User: How does this 72-residue minibinder sit on its target, a HEPN domain-containing protein from Aestuariivivens?

Target: MKNQSTQLFEKAFKNLTEANKELYRPEEDIIAYSICKNSQMAIMNFLKGYLSKRGVNPDAYKTIDQLFDKCKTLNKNFEKIDLSNLNCTNHEMDSRYCHEVSKINTCFATANNLYAFLKDEKELTS

Starting binder: SKKEKAKKLIKIIKLRIDNFQQTFNFAASLVKDEPFDSFEDKFDSIVSDNPFMSEQYKVIKKLLKKLEKLLS

Here is the predicted structure of the unmutated complex.
């Protein structure tokens, strides 16, 4: 049985992969909600995975901001990650579209940047 | 029309370039102090190390080829 940290990191990577597949659609039918939702789930699961790896119970934190604040107390290098642009879900979203396509890109890019950060910090290898 | 299809394709290409640039710029900042023999080596290292960037780079090239075909 894999430990909780490994399971959370794998779940985060799967979320990111699903968001990426939607971005790959060569047609105009990109589903903005799916990209943002999967990107935010990836961020949440990456942060939870990091906390679990550091012996902190991730269930004690409810939001991305709470998870991120705790991660920053454990490793100040998390300050390199900018989460301030995760605004796509702060509007009432059409379930099929986010009208501001640039915000969708930032949502996915933020999640991918967190992946790159954790990989560079050697946290995603056991 | 060809023109409308081309406009849509250009919009998609711009989106994917923007995403690639945001992710590449961040990844490059993480390795800013690492020695590379050339910019080309640095670019190849960063892009190949991230499956989402490498796939996006391939998709951008494919979309540009599709645009060339549409306009030929």
């Amino acid at each position: 049985m894999k430990n909780q940290s490994t399971q959370l990191f794998e779940k985060a990577f799967k979320n990111l992969t699903e968001a990426n597949k939607e971005l790959y659609r060569p047609e105009e039918d990109i589903i903005a909600y799916s990209i943002c939702k999967n990107s935010q789930m990836a961020i949440m699961n990456f942060l939870k995975g990091y906390l679990s790896k550091r012996g902190v119970n991730p269930d004690a934190y409810k939001t991305i901001d709470q998870l991120f604040d705790k991660c920053k107390t454990l490793n100040k290098n998390f300050e390199k990650i900018d989460l301030s642009n995760l605004n796509c879900t702060n509007h009432e979203m059409d379930s099929r579209y986010c009208h501001e396509v640039s915000k969708i890109n930032t949502c996915f890019a933020t999640a991918n940047n967190l992946y790159a950060f954790l990989k560079d910090e050697k946290e995603l290898t056991s | 029309s060809k023109k409308e299809k081309a406009k849509k394709l250009i919009k998609i290409i711009k989106l994917r370039i923007d995403n690639f640039q945001q992710t590449f710029n961040f990844a490059a900042s993480l390795v800013k102090d690492e020695p590379f023999d050339s910019f080309e080596d640095k670019f190849d290292s960063i892009v190949s190390d991230n499956p989402f960037m490498s796939e996006q780079y391939k998709v951008i090239k494919k979309l540009l080829k599709k645009l060339e075909k549409l306009l030929s």

Expert: All structures and outcomes here are computed predictions, not measurements. The binder's first helix lies along the target's helical surface from Val101 to Asp120. Its second helix and the following loop reach target Lys119 and Asn112, while its third helix meets the stretch from target Phe13 to Tyr24. Each step edits the running best, initially this design.

User: What does Asp18Glu do?

Expert: Binder Asp18, in the first helix, hydrogen-bonds to target Asn105. Predicted affinity holds about level, so the edit is dropped. Glutamate only grazes Asn105, suggesting that this bond contributes little.

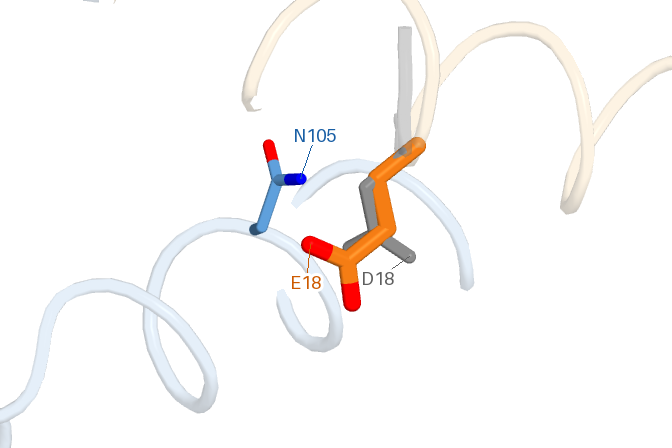
Asp18Glu beside target Asn105, with the old side chain gray, the new one orange and target residues blue. Here and below, any dashes link polar atoms that lie close in one sampled model; the text counts only contacts that most of the models share.

User: And Asn19Leu?

Expert: Binder Asn19 hydrogen-bonds to the backbone of target Asn105 and rests against that residue and Phe108. Predicted affinity rises sharply, making this the running best. Leucine gives up the bond, keeps both packing contacts and adds target Ala109, so the site probably prefers a nonpolar side chain.

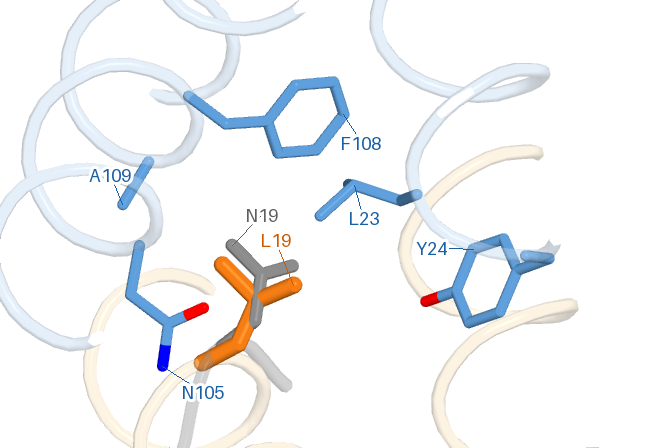
Asn19Leu among target Asn105, Phe108 and Ala109.

User: What about Glu55Asp?

Expert: In the running best, Glu55 on the binder's third helix hydrogen-bonds to target Asn20 and leans on Tyr24. The prediction hardly moves, and glutamate stays. Aspartate makes both contacts too, so either length seems to serve.

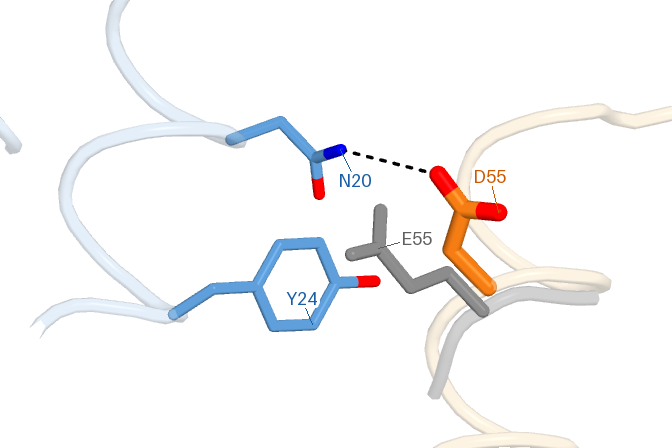
Glu55Asp beside target Asn20 and Tyr24.

User: How does Asn50Asp fare?

Expert: Binder Asn50, in the loop before the third helix, hydrogen-bonds to target Asn112. The edit comes out ahead in the prediction and joins Leu19 in the running best. Aspartate keeps the bond, and binder Gln56 gains one to the same residue. A carboxylate may be the stronger acceptor, and its charge may suit nearby target Lys119.

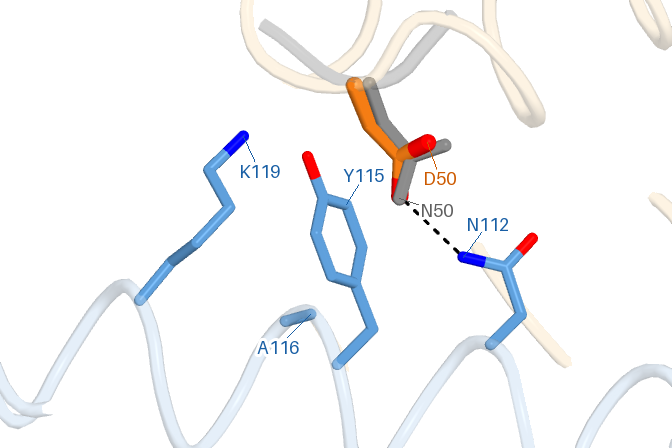
Asn50Asp near target Asn112, Tyr115, Ala116 and Lys119.

User: What happens with Leu19Phe?

Expert: Binder Leu19 nestles against target Asn105, Phe108 and Ala109. Predicted affinity falls, so leucine stays. The ring trades Asn105 for target Asn112, which loses its bond to binder Gln56, and binder Phe52 parts from target Tyr115. The extra bulk probably disturbs the surrounding fit.

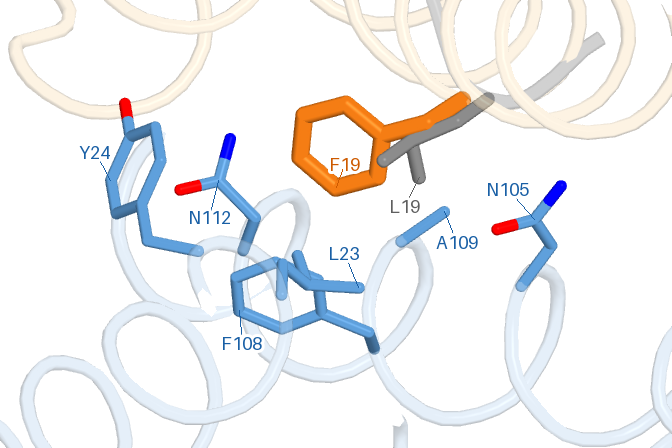
Leu19Phe among target Asn105, Phe108, Ala109 and Asn112.

User: And Gln56Asp?

Expert: Binder Gln56 reaches from the third helix to hydrogen-bond with target Asn112. This variant comes out behind in the prediction and is set aside. That bond gives way to a backbone hydrogen bond with target Tyr24, and binder Phe52 loses target Tyr115. A short, charged side chain may be costly near the target's aromatic rings.

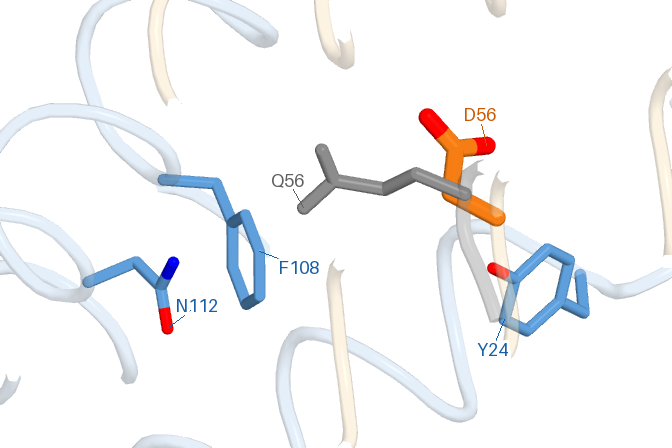
Gln56Asp near target Tyr24, Phe108 and Asn112.

User: What does Thr23Met change?

Expert: Binder Thr23, in the first helix, touches target Ala109 and Asn112. The prediction is roughly a tie, so threonine remains. Methionine also reaches target Phe108, but the gain may be offset elsewhere: binder Gln56 switches its bond from target Asn112 to Tyr24, and binder Phe52 loses target Tyr115.

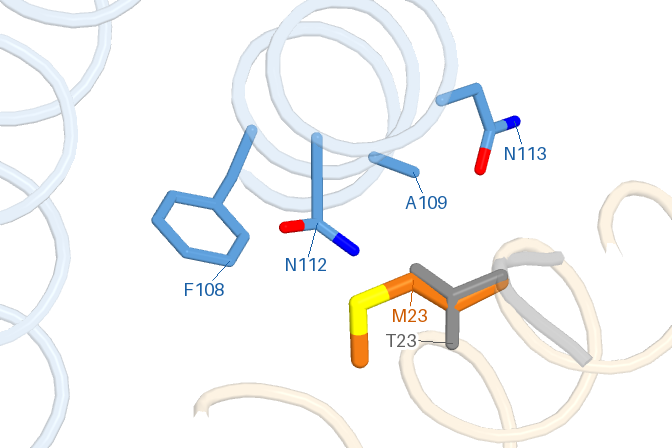
Thr23Met beside target Phe108, Ala109 and Asn112.

User: How about Arg16Leu?

Expert: Binder Arg16, in the first helix, hydrogen-bonds to the backbone of target Leu23 and lies against Tyr24. Predicted affinity falls steeply, and arginine stays. The variant cannot be placed reliably, so its contacts are unknown. Leucine lacks arginine's reach and hydrogen-bond donors, which plausibly matters.

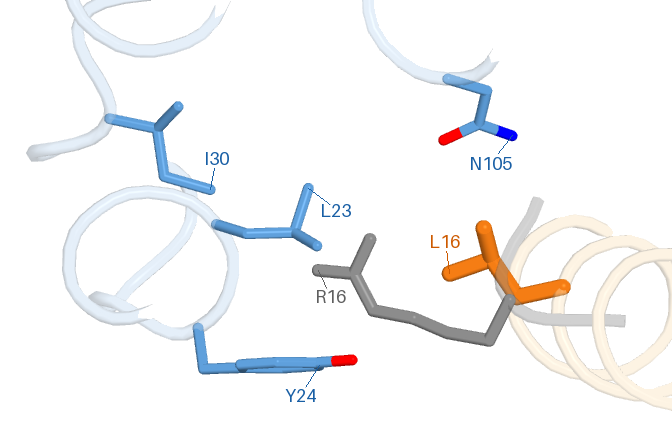
Arg16Leu laid onto the earlier design's pose, near target Leu23 and Tyr24.

User: And Asp49Tyr?

Expert: Binder Asp49, in the second helix, forms a salt bridge and a backbone hydrogen bond with target Lys119. The edit lands far behind in the prediction and is dropped. Tyrosine keeps the backbone bond, touches target Ala116 and hydrogen-bonds to Asp120. These gains apparently cannot repay the loss of the salt bridge and of the bonds from binder Asp50 and Gln56 to target Asn112.

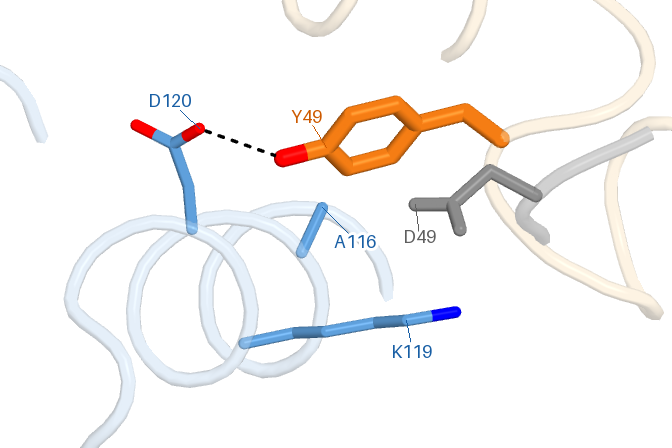
Asp49Tyr beside target Ala116, Lys119 and Asp120.

User: What comes of Phe26His?

Expert: Binder Phe26, in the first helix, covers target Lys80, Ile81, Asn113 and Phe117. There is a large fall in predicted affinity, so phenylalanine stays. Histidine retains only Asn113, bonding to its backbone, and binder Leu15 and Arg16 lose packing further along the helix. The smaller, more polar ring probably suits this largely hydrophobic patch poorly.

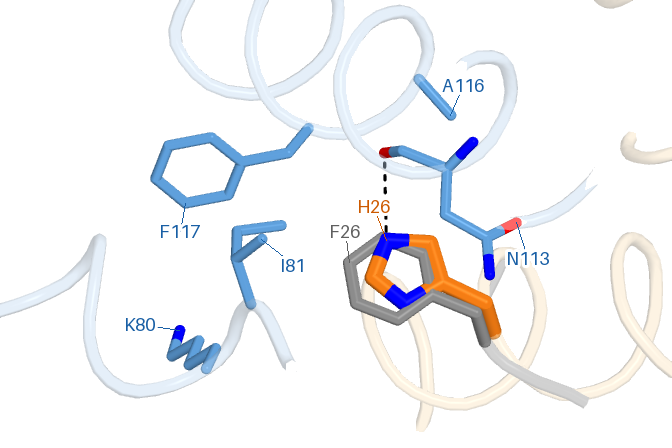
Phe26His among target Lys80, Ile81, Asn113 and Phe117.

User: What about Val31Lys?

Expert: Binder Val31, late in the first helix, only brushes target Asp120. Predicted affinity is essentially unchanged, and the edit is not kept. Lysine forms a salt bridge with Asp120, but at the interface's edge, competition from water may leave little net gain.

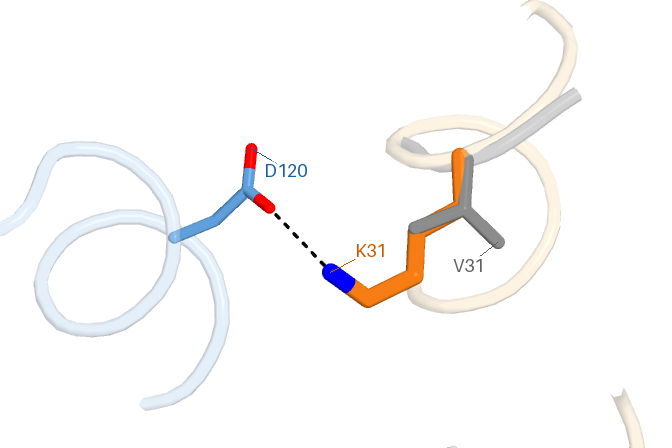
Val31Lys beside target Asp120.

User: How does Gln56Leu do?

Expert: Binder Gln56 hydrogen-bonds to target Asn112. This step comes out about even in the prediction, so glutamine stays. Leucine settles against target Tyr24 instead. The bond thus looks replaceable, and aspartate's earlier setback more likely reflects its charge or poor packing.

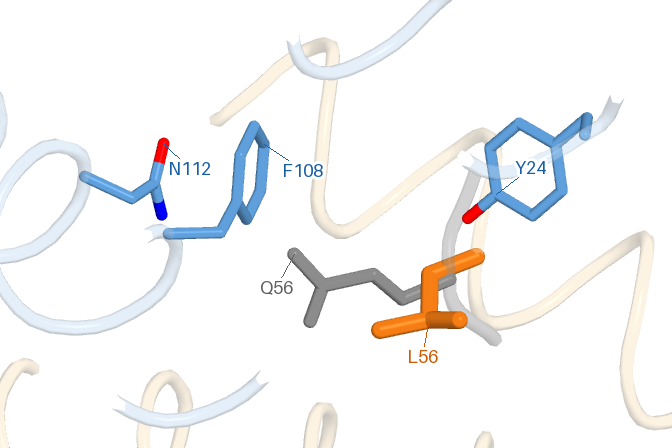
Gln56Leu near target Tyr24, Phe108 and Asn112.

User: And Leu19Ala?

Expert: Binder Leu19 spans target Asn105, Phe108 and Ala109. Alanine comes out behind in the prediction and is discarded. It reaches only Asn105, and binder Phe52 also loses target Phe108. A lone methyl group probably leaves the site underfilled.

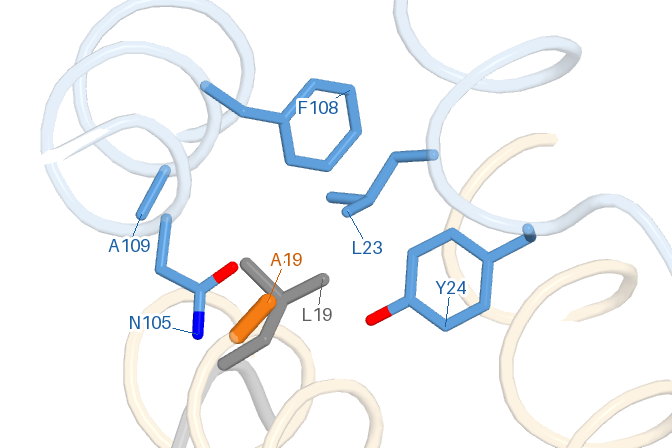
Leu19Ala among target Asn105, Phe108 and Ala109.

User: What does Asp50Lys do?

Expert: Binder Asp50 hydrogen-bonds to target Asn112. Predicted affinity falls a long way, so aspartate stays. Lysine loses the bond and merely skims target Asp120, while the bridge between binder Asp49 and target Lys119 breaks. Repulsion between the lysines is a plausible cause.

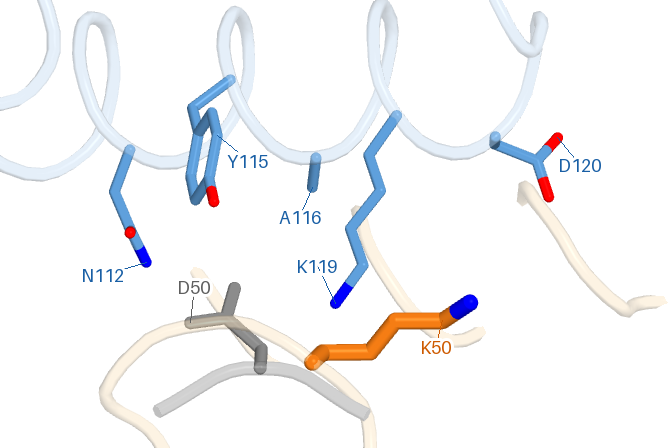
Asp50Lys near target Asn112, Lys119 and Asp120.

User: And Asp50Leu?

Expert: This replaces the same partner of target Asn112 with a nonpolar side chain. It comes out far behind in the prediction and is dropped. No dependable binding arrangement emerges, so contacts cannot explain the result, though leucine offers neither a charge nor a side-chain acceptor.

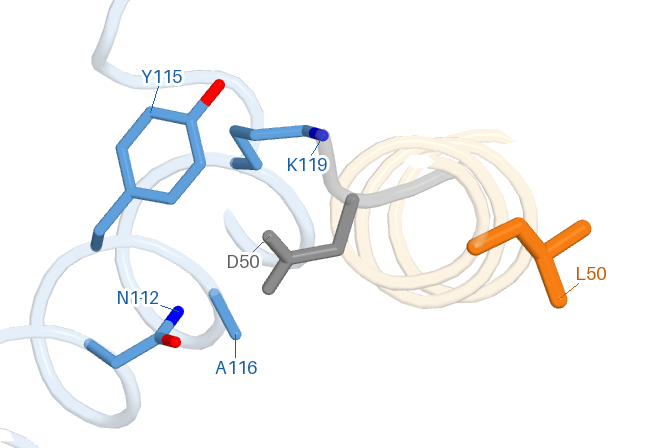
Asp50Leu laid onto the earlier design's pose, near target Asn112 and Lys119.

User: What happens with Phe52Asp?

Expert: Binder Phe52, in the third helix, sits among target Phe13, Leu16, Thr17, Asn20, Phe108 and Tyr115. Predicted affinity falls heavily, and phenylalanine remains. The variant's placement is too uncertain to read, but burying a charge in this mostly hydrophobic pocket is probably expensive.

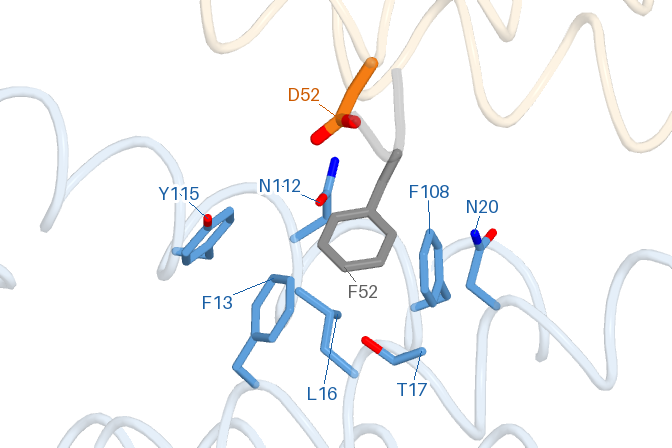
Phe52Asp among target Phe13, Leu16, Phe108 and Tyr115.

User: How about Asp50Glu?

Expert: Binder Asp50 holds its bond to target Asn112 with a short acidic side chain. With the longer acid, predicted affinity falls, so aspartate stays. Glutamate makes only glancing contact with target Asn112 and Ala116, and binder Asp49 loses its salt bridge. Length seems to matter here as well as charge.

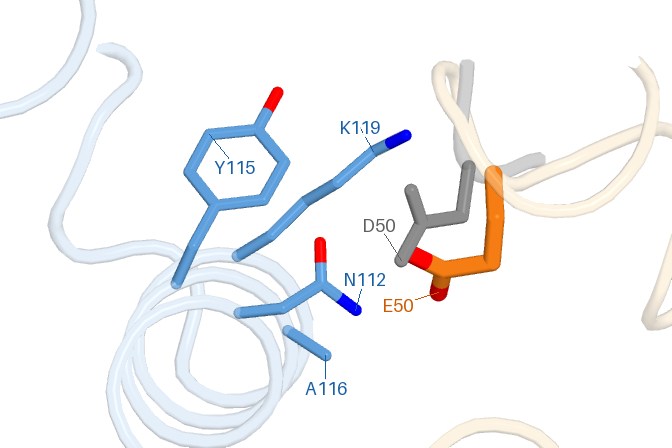
Asp50Glu near target Asn112, Ala116 and Lys119.

User: And Phe52Ser?

Expert: Binder Phe52 occupies the pocket lined by target Phe13, Leu16, Phe108 and Tyr115. Serine ends up far behind in the prediction and is not kept. It hydrogen-bonds to target Asn20 and still touches Phe108, but loses the rest. Since an uncharged replacement also fares badly, the ring's broad packing is probably what counts.

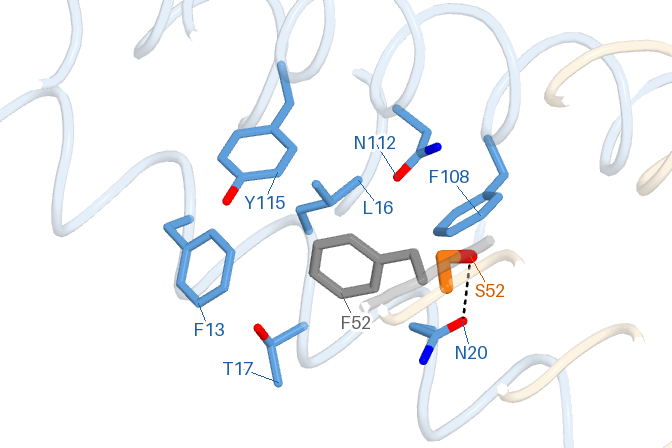
Phe52Ser among target Phe13, Asn20, Phe108 and Tyr115.

User: What about Leu19Val?

Expert: Binder Leu19 contacts target Asn105, Phe108 and Ala109. Predicted affinity falls, leaving the running best unchanged. Valine misses Ala109, binder Phe52 loses target Phe108, and binder Gln56 loses its bond to target Asn112. With alanine and phenylalanine also behind, leucine appears to match the site's size and shape.

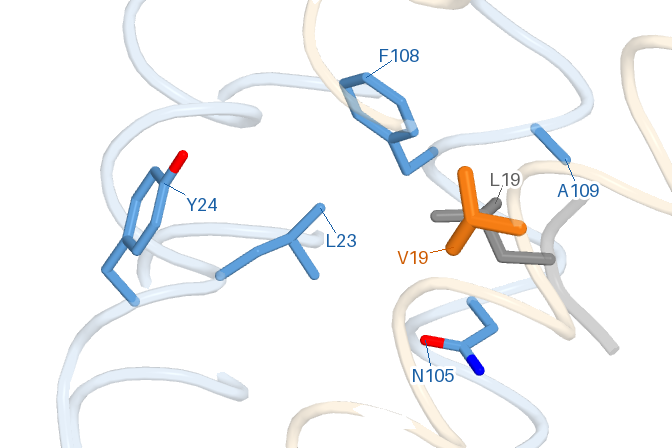
Leu19Val among target Asn105, Phe108 and Ala109.

User: Where does that leave the design?

Expert: The overall best carries Asn19Leu/Asn50Asp. Its predicted affinity is far above the starting design's, and its interface is modelled with confidence.

Final binder: SKKEKAKKLIKIIKLRIDLFQQTFNFAASLVKDEPFDSFEDKFDSIVSDDPFMSEQYKVIKKLLKKLEKLLS

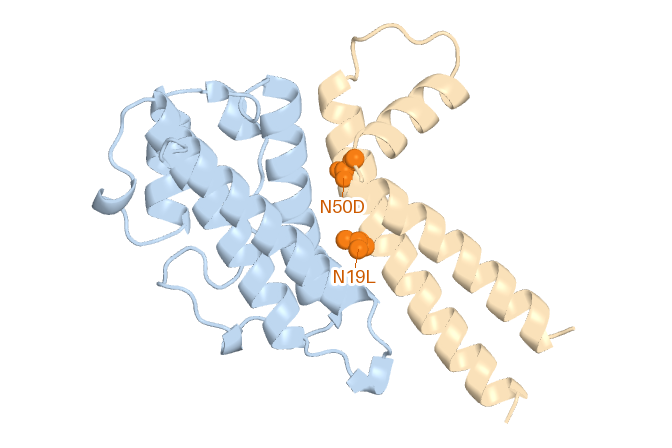
The final complex, with the target pale blue, the binder pale orange and the Asn19Leu/Asn50Asp side chains as orange spheres.

User: What does this target want from a binder?

Expert: The predictions favor hydrophobic anchors on the binder: Phe52 in the pocket around target Phe13 and Tyr115, Phe26 against target Ile81 and Phe117, and Leu19 over target Phe108 and Ala109. Around them, they favor binder Arg16 reaching the backbone of target Leu23, binder Asp49 pairing with target Lys119, and the short binder Asp50 bonding to target Asn112.

Binder positions 18, 23, 31 and 55 tolerate the edits tried without gaining from them, and 56 accepts glutamine or leucine. The predictions argue against smaller, more polar replacements for either anchoring phenylalanine, a smaller or bulkier residue at 19, leucine at 16, tyrosine at 49, aspartate at 56, and a longer, positive or nonpolar side chain at 50.